# Interface edits in a minibinder against endoribonuclease YbeY

The starting design is an 88-residue minibinder modelled against endoribonuclease YbeY from Bacillota.

Target sequence: MPLITAVVPEDLDVRMEWFELLQQVGEEMLDQEGMTGAEVSLLLTNDTHIHELNKKWRGIDAPTDVLSFALREGERILLPAEGQPELLGDVVISVPRAQIQAEKYDHSVERELAFLLTHGILHLLGYDHQTRSDAETMEIRQEAVLSDLGLGRRGRGV

Starting design: RASLDEFLGRLSPADVAEIEDLADRLRDAFKNLAPFAEIHRIMRQFRNIFEKNGLPGIIVFKFDPETGDLNIDIDIDSSRFIFVIANK

Predicted complex (target, then binder):
């Protein structure tokens, strides 16, 4: 299982069924990217906690929907530890923001969480979205995984 | 659902001591907003002990910042196990 998961605070409005889905999403994203057997730390949290992390570690005094922290600053870590899965880094998601965004974009919370997770994983792998071409590359790779798991855009083009 | 005492009773004394030490370290790491690589290493060590002792499912670590308690939810073949490691 590619994810090791924490929830802060303990009483965050989360469903246990989400973690099985997110394990599948993480596994398929890593497989697609040639990183089978790699591991990612996932933190589900609220706006207050992600704001504190963003301020402390990024110097940005604002909440956000997702943060990614590569294990090495600006580098990919592909070397396996002795007897341990390779750790790529951390993905942090604000569940309240994911819930608001899912409602705003008229799709499930499950799709929004999966979208943010796949986005975070691609950042850990060194993708960015500074140009339109880079953003399109990320979108294509994310949507391939989401569609394969039945989380694709069904209301598209209506 | 298994109690913490029942789970600890199945472990070696060395594993019990390690879980208690990891719990203290994990609480401190969450409270101090430690780097996630540190938190991840602690959680991985927790998972290794649980897997070694027959609990290899999906593991979710939940931290209560008001009490400092840790809840560890383990889902094994649709069975859920919840362990509370109190901050004391």
């Amino acid at each position: 299982m590619p994810l090791i998961t924490a929830v802060v605070p303990e009483d965050l409005d989360v469903r246990m069924e989400w973690f099985e889905l997110l394990q599948q999403v993480g596994e398929e994203m890593l497989d697609q990217e040639g990183m089978t057997g790699a591991e990612v730390s996932l933190l589900l949290t609220n706006d207050t906690h992600i704001h504190e992390l963003n301020k402390k570690w990024r110097g940005i005094d604002a909440p956000t929907d997702v943060l990614s922290f590569a294990l090495r600053e600006g580098e990919r870590i592909l070397l396996p530890a002795e007897g341990q899965p390779e750790l790529l880094g951390d993905v942090v998601i604000s569940v309240p923001r994911a819930q608001i965004q899912a409602e705003k974009y008229d799709h499930s919370v499950e799709r929004e969480l999966a979208f943010l997770l796949t986005h975070g994983i691609l950042h850990l792998l060194g993708y960015d979205h500074q140009t339109r071409s880079d953003a399109e590359t990320m979108e294509i790779r994310q949507e391939a995984v989401l569609s394969d798991l039945g989380l694709g855009r069904r209301g598209r083009g209506v | 659902r298994a109690s913490l005492d029942e789970f600890l009773g199945r472990l070696s004394p060395a594993d019990v001591a390690e879980i208690e030490d990891l719990a203290d370290r994990l609480r401190d790491a969450f409270k101090n907003l430690a780097p996630f690589a540190e938190i991840h290493r602690i959680m991985r060590q927790f998972r290794n002990i649980f897997e070694k002792n027959g609990l290899p499912g999906i593991i979710v670590f939940k931290f209560d910042p008001e009490t400092g308690d840790l809840n560890i939810d383990i889902d094994i073949d649709s069975s859920r196990f919840i362990f509370v490691i109190a901050n004391k």

The binder's first strand pairs with a target strand, with Phe61 and Phe63 making backbone hydrogen bonds to target Thr5, Val7 and Glu10. Its third helix sets Phe36 against a largely hydrophobic patch and brings His40, Arg44 and Arg47 to target Glu39. The preceding loop rests on a target helix. All structures and binding changes here come from computational modelling, and none is measured. Each trial edits the parent sequence, the best design up to that point.

## Trial 1: P35M/F36W

Binder Pro35 touches target Trp57, and Phe36 lies against target Leu43, Leu53, Phe69, Asp90 and Val92. Under P35M/F36W, the interface is predicted to become neither stronger nor weaker, so the parent stands. Met35 still touches Trp57. Trp36 trades target Leu53, Phe69 and Val92 for Ala6 and a hydrogen bond to Ser41, changes that may offset each other.

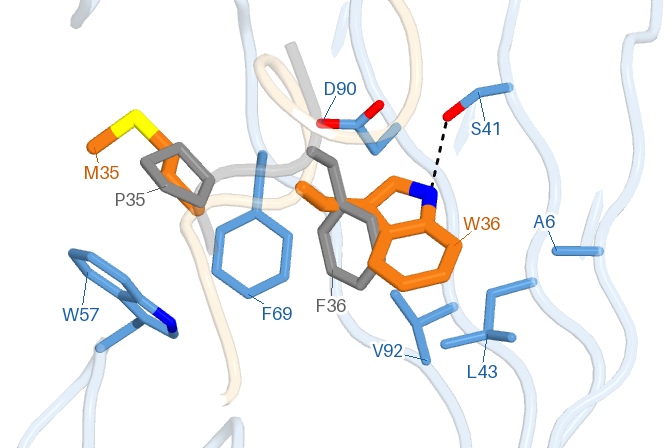
P35M/F36W, with old side chains gray, new ones orange and target residues, including Ser41, Trp57 and Phe69, blue. Here and below, any dashes link polar atoms that lie close in one sampled model; the text follows the consensus of the predictions, so the two can differ.

## Trial 2: F30W/F61T

Binder Phe30, in the second helix, touches target Ala6 and Val8, while Phe61 covers target Ile4 and Ala6. Against the parent sequence, the computed outcome is negative for binding. Trp30 adds target Leu43, while Thr61 keeps the strand pairing but loses the side-chain packing. The missing ring is a plausible cause, although the bulkier Trp30 could contribute.

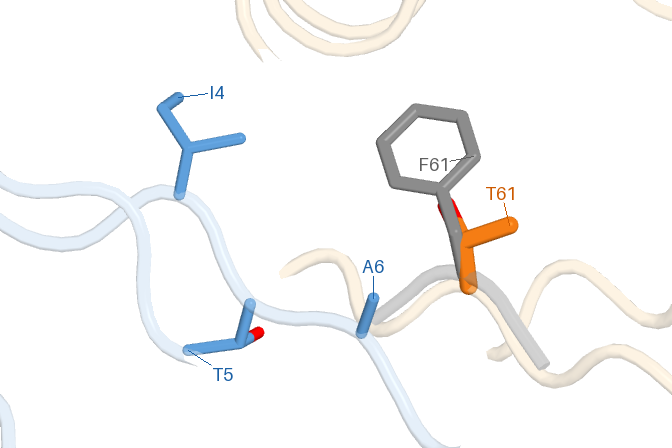
F61T beside target Ile4, Thr5 and Ala6.

## Trial 3: I72V

Binder Ile72, in the second strand, has no consistent contact with the target. With I72V, the binder is expected to bind much as before, and the edit is not kept. Val72 also stays off the interface, which probably explains why losing a methyl group matters little.

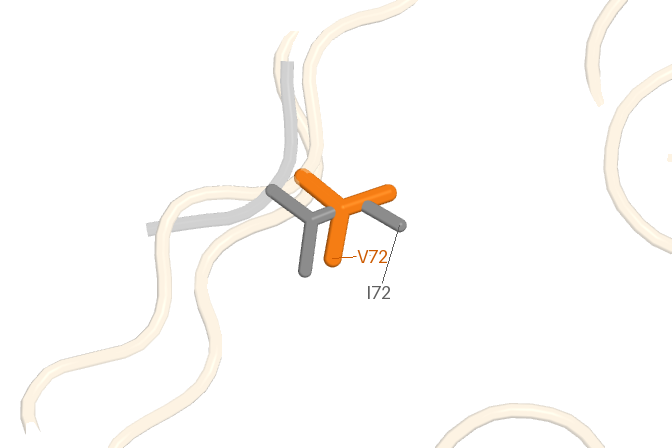
I72V, with no target residue near enough to draw.

## Trial 4: F61R/K62M

On the binder's pairing strand, Phe61 covers target Ile4 and Ala6, and Lys62 lies along target Val7 and Glu10. The F61R/K62M form is predicted to grip the target far less tightly. The binder can no longer be placed reliably, so its new contacts are unknown. A charged arginine may be poorly tolerated on this nonpolar surface, though its effect is not isolated.

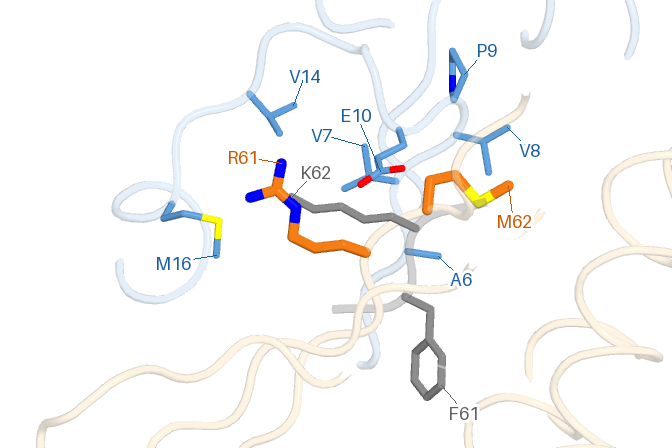
F61R/K62M with target Ala6 through Glu10, Val14 and Met16.

## Trial 5: M43Q/K62Q

Binder Met43, in the third helix, touches target Ile4 and Ala6, and Lys62 touches target Val7 and Glu10. Under M43Q/K62Q, the modelled interface becomes weaker. Gln62 keeps the lysine's contacts, but Gln43 loses Ala6, and binder Leu33 loses its backbone hydrogen bond to target Trp57. A polar amide probably suits this hydrophobic surface less well than methionine does.

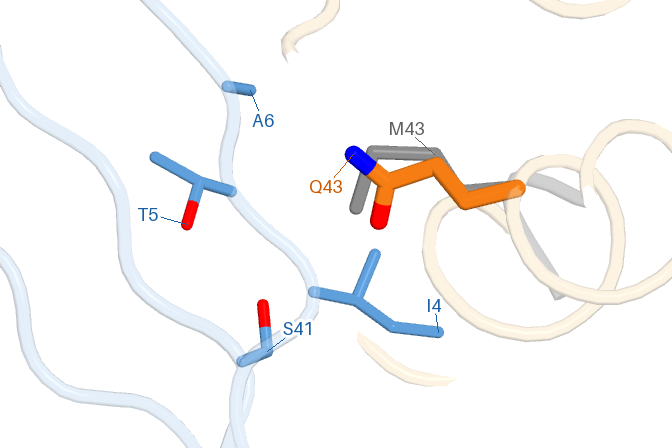
M43Q near target Ile4, Thr5, Ala6 and Ser41.

## Trial 6: H40K/K62N

Binder His40 hydrogen-bonds to target Glu39 and fits among target Ile4, Ser41 and Leu87, while Lys62 borders target Val7 and Glu10. The computed outcome of H40K/K62N is strongly negative for binding. No dependable bound structure emerges. Lysine may fail to reproduce the ring's fit, or asparagine may destabilize the pairing strand.

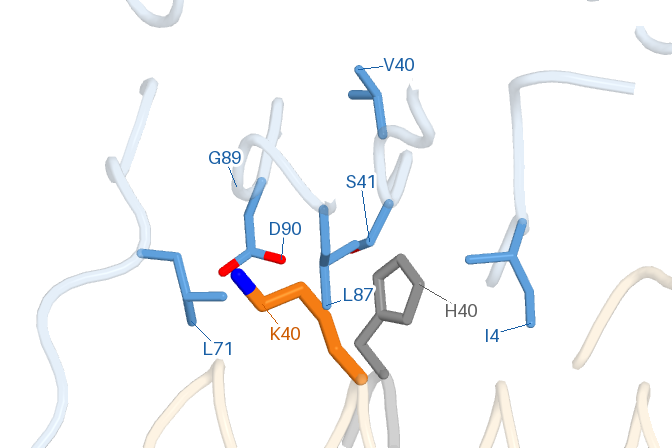
H40K among target residues including Ser41, Leu87 and Asp90.

## Trial 7: D75L

Binder Asp75, in the second strand, sits near the like-charged target Glu20. With D75L, the binder is predicted to bind more avidly, and this design becomes the parent sequence. Leu75 rests on target Met16, which binder Val60 ceases to touch. The gain likely comes from relieving charge repulsion, adding a nonpolar side chain, or both.

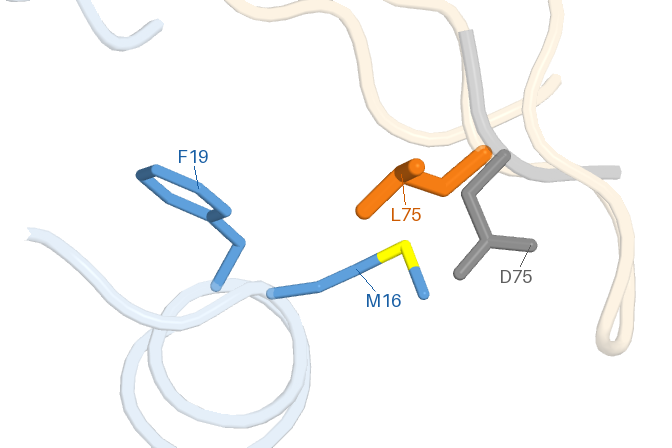
D75L beside target Met16 and Phe19.

## Trial 8: L33F/K62S

Binder loop residue Leu33 touches target Glu52, Leu53 and Lys56, with backbone hydrogen bonds to Lys56 and Trp57. Binder Lys62 contacts target Val7 and Glu10. The L33F/K62S form is predicted to grip about as tightly as the parent, and is set aside. Phe33 gains target His49 but leaves Lys56, Ser62 loses Val7, and binder Leu75 loses target Met16. These exchanges appear to cost little overall.

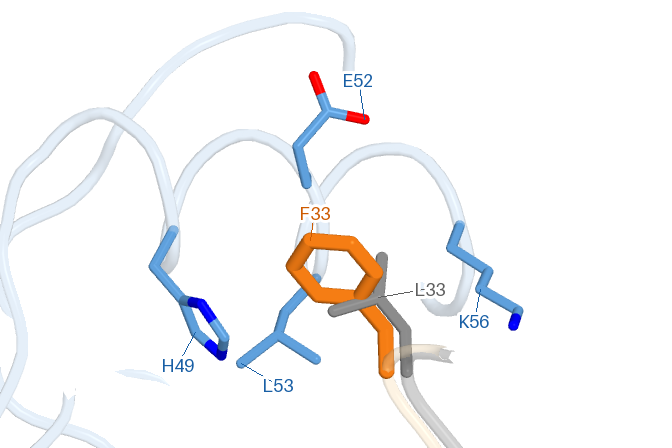
L33F against target His49, Glu52, Leu53 and Lys56.

## Trial 9: F36P/I59V

Binder Phe36 occupies the patch around target Leu43 and Phe69, and Ile59, in the first strand, touches target Ile4. Under F36P/I59V, the predicted interface becomes stronger, and both edits join the parent sequence. Pro36 touches only target Phe69 and Asp90, and Val59 just grazes target Thr5. However, binder His40 and the backbone of Ala37 now hydrogen-bond to Asp90. Proline often suits the start of a helix, and its small size may let this one approach the aspartate, but neither edit is tested alone.

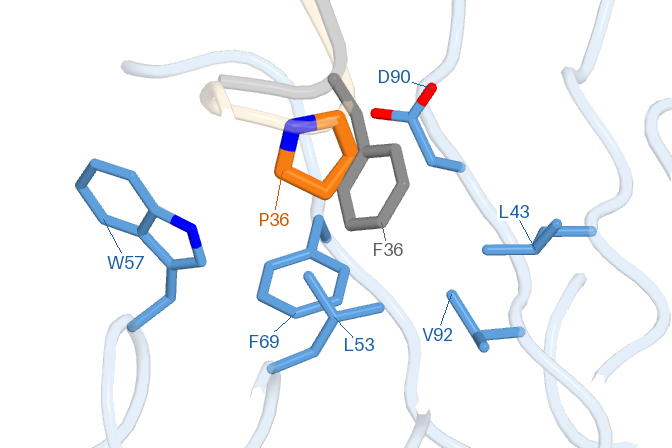
F36P with target residues including Leu43, Phe69 and Asp90.

## Trial 10: L33F/P35E/A37Q/R41L

Binder Leu33 and Pro35 rest on the target helix carrying Lys56 and Trp57. In the binder's third helix, the Ala37 backbone bonds to target Asp90, and Arg41 forms a salt bridge with target Glu75. The computed outcome is positive for binding, and all four edits are carried forward. Phe33 again exchanges Lys56 for target His49, Glu35 and Gln37 retain their predecessors' contacts, and Leu41 gives up the salt bridge to lie against target Leu87. That hydrophobic contact may help, but the gain belongs to the set.

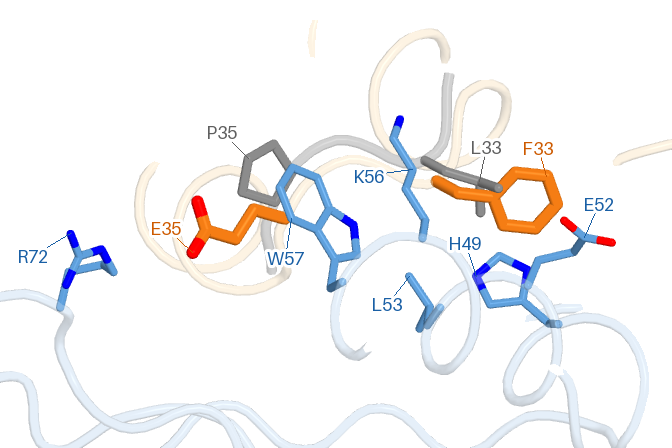
L33F/P35E near target residues including His49, Trp57 and Arg72.

## Trial 11: F33Y/F61L/D64E/R80E

Binder Phe33 lies on the target helix, Phe61 covers target Ile4 and Ala6, Asp64 is near target Glu10, and third-strand Arg80 touches target Met16. With these edits, the binder is expected to bind less avidly. Tyr33 and Glu80 keep the earlier contacts, Leu61 retains only backbone pairing, and Glu64 approaches target Asp11 as well as Glu10. Lost packing and added repulsion are both plausible causes.

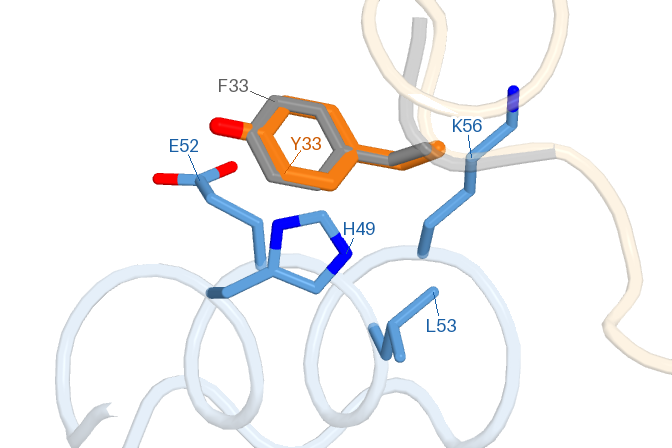
F33Y against target His49, Glu52, Leu53 and Lys56.

## Trial 12: K62S

Binder Lys62 runs alongside target Val7 and Glu10. The K62S form is predicted to hold the target about as tightly, leaving the parent unchanged. Ser62 touches only Glu10, so the lysine seems dispensable. This casts suspicion on the partner edits in trials 4 to 6, although those placed other residues at position 62.

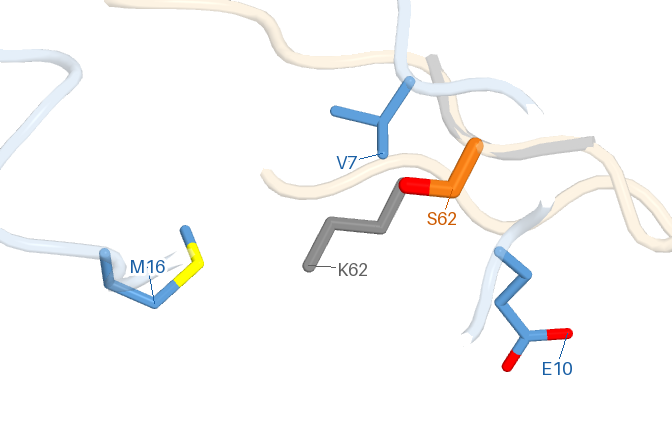
K62S near target Val7, Glu10 and Met16.

## Trial 13: Q37S/H40R/V60S/R80S

Binder Gln37 and His40 hydrogen-bond to target Asp90, and His40 also to target Glu39. Binder Val60 and Arg80 touch target Phe19 and Met16, respectively. Under these edits, the modelled interface weakens. Arg40 forms salt bridges with target Glu75 and Asp90 but leaves Glu39, and Ser37 loses the backbone bond. Ser60 touches target Thr5 and Phe19, while Ser80 scarcely reaches Met16. The new salt bridges apparently fail to offset the losses, perhaps because arginine shifts the helix.

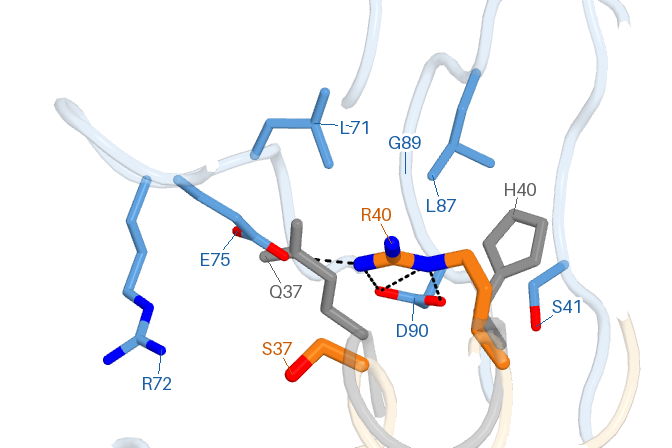
Q37S/H40R among target residues including Glu75, Leu87 and Asp90.

## Trial 14: S78G/R80Q

Binder Ser78, in a loop, makes no lasting target contact, and Arg80 touches target Met16. The computed outcome is flat for binding, and the parent sequence is retained. Gly78 remains off the interface and Gln80 still meets Met16, suggesting that this contact does not need a positive charge.

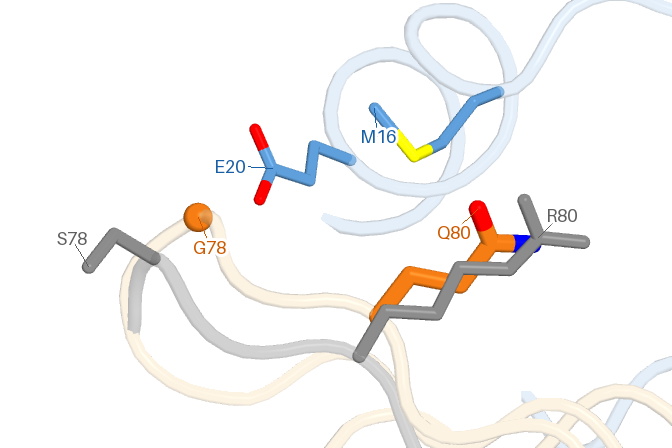
S78G/R80Q near target Met16 and Glu20.

## Trial 15: F30V/N32P/R44K/R47L

Binder Phe30 covers target Ala6 and Val8, and the Asn32 backbone bonds to target Lys56. Binder Arg44 and Arg47 form salt bridges with target Glu39, and Arg44 also bonds to the backbone of target Pro85. With these edits, the binder is predicted to bind far less avidly. Val30 and Pro32 lose steady contact. Lys44 keeps its salt bridge but loses Pro85, Leu47 touches only target Ile4, and binder His40 parts from Glu39. Lost packing, a thinner polar network and proline distorting the second helix could all contribute.

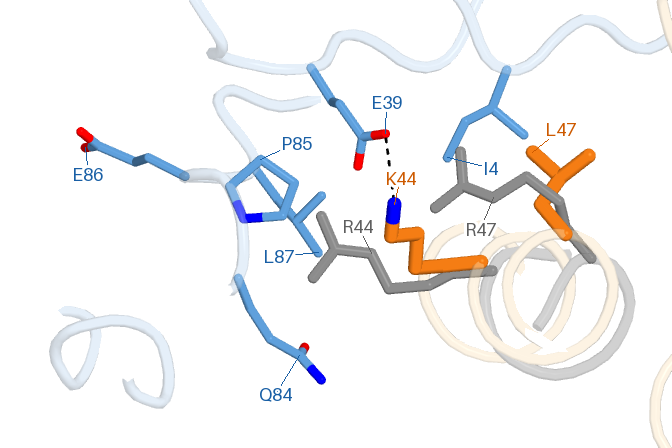
R44K/R47L near target residues including Ile4, Glu39 and Pro85.

## The resulting design

The best design is that of trial 10, carrying L33F/P35E/F36P/A37Q/R41L/I59V/D75L. It is predicted to bind far better than the starting design, and its interface is modelled with confidence.

Final design: RASLDEFLGRLSPADVAEIEDLADRLRDAFKNFAEPQEIHLIMRQFRNIFEKNGLPGIVVFKFDPETGDLNIDILIDSSRFIFVIANK

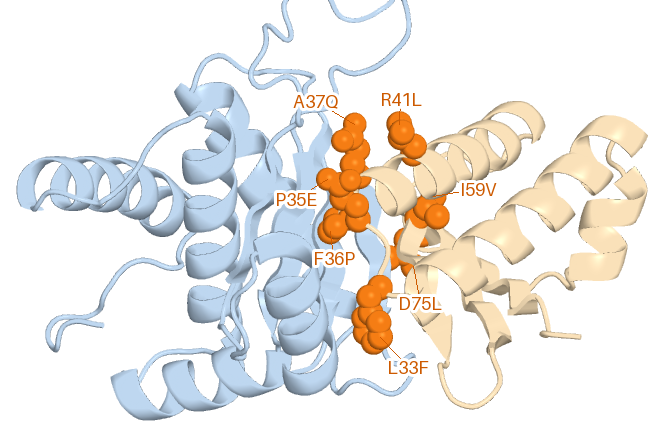
The final complex, with the target pale blue, the binder pale orange and side chains that differ from the start as orange spheres.

## What the predictions favor

The predictions favor a binder strand paired with the target through Phe61 and Phe63, with Phe30, Met43 and Phe61 covering target Ile4, Ala6 and Val8. They also favor a polar network in which binder His40, Arg44 and Arg47 engage target Glu39, while His40 and the backbone at position 37 engage target Asp90. Leucine at binder position 75 is the only gain traced to a single edit. Binder Phe33, Pro36 and Leu41 are favored within combinations, and positions 62, 72, 78 and 80 tolerate certain smaller residues.

The predictions argue against an acidic side chain near target Glu20. Less certainly, since other edits accompany them, they disfavor replacing the ring at binder position 61, placing lysine or arginine at 40, making 43 polar, and removing Phe30 together with the arginines that meet target Glu39.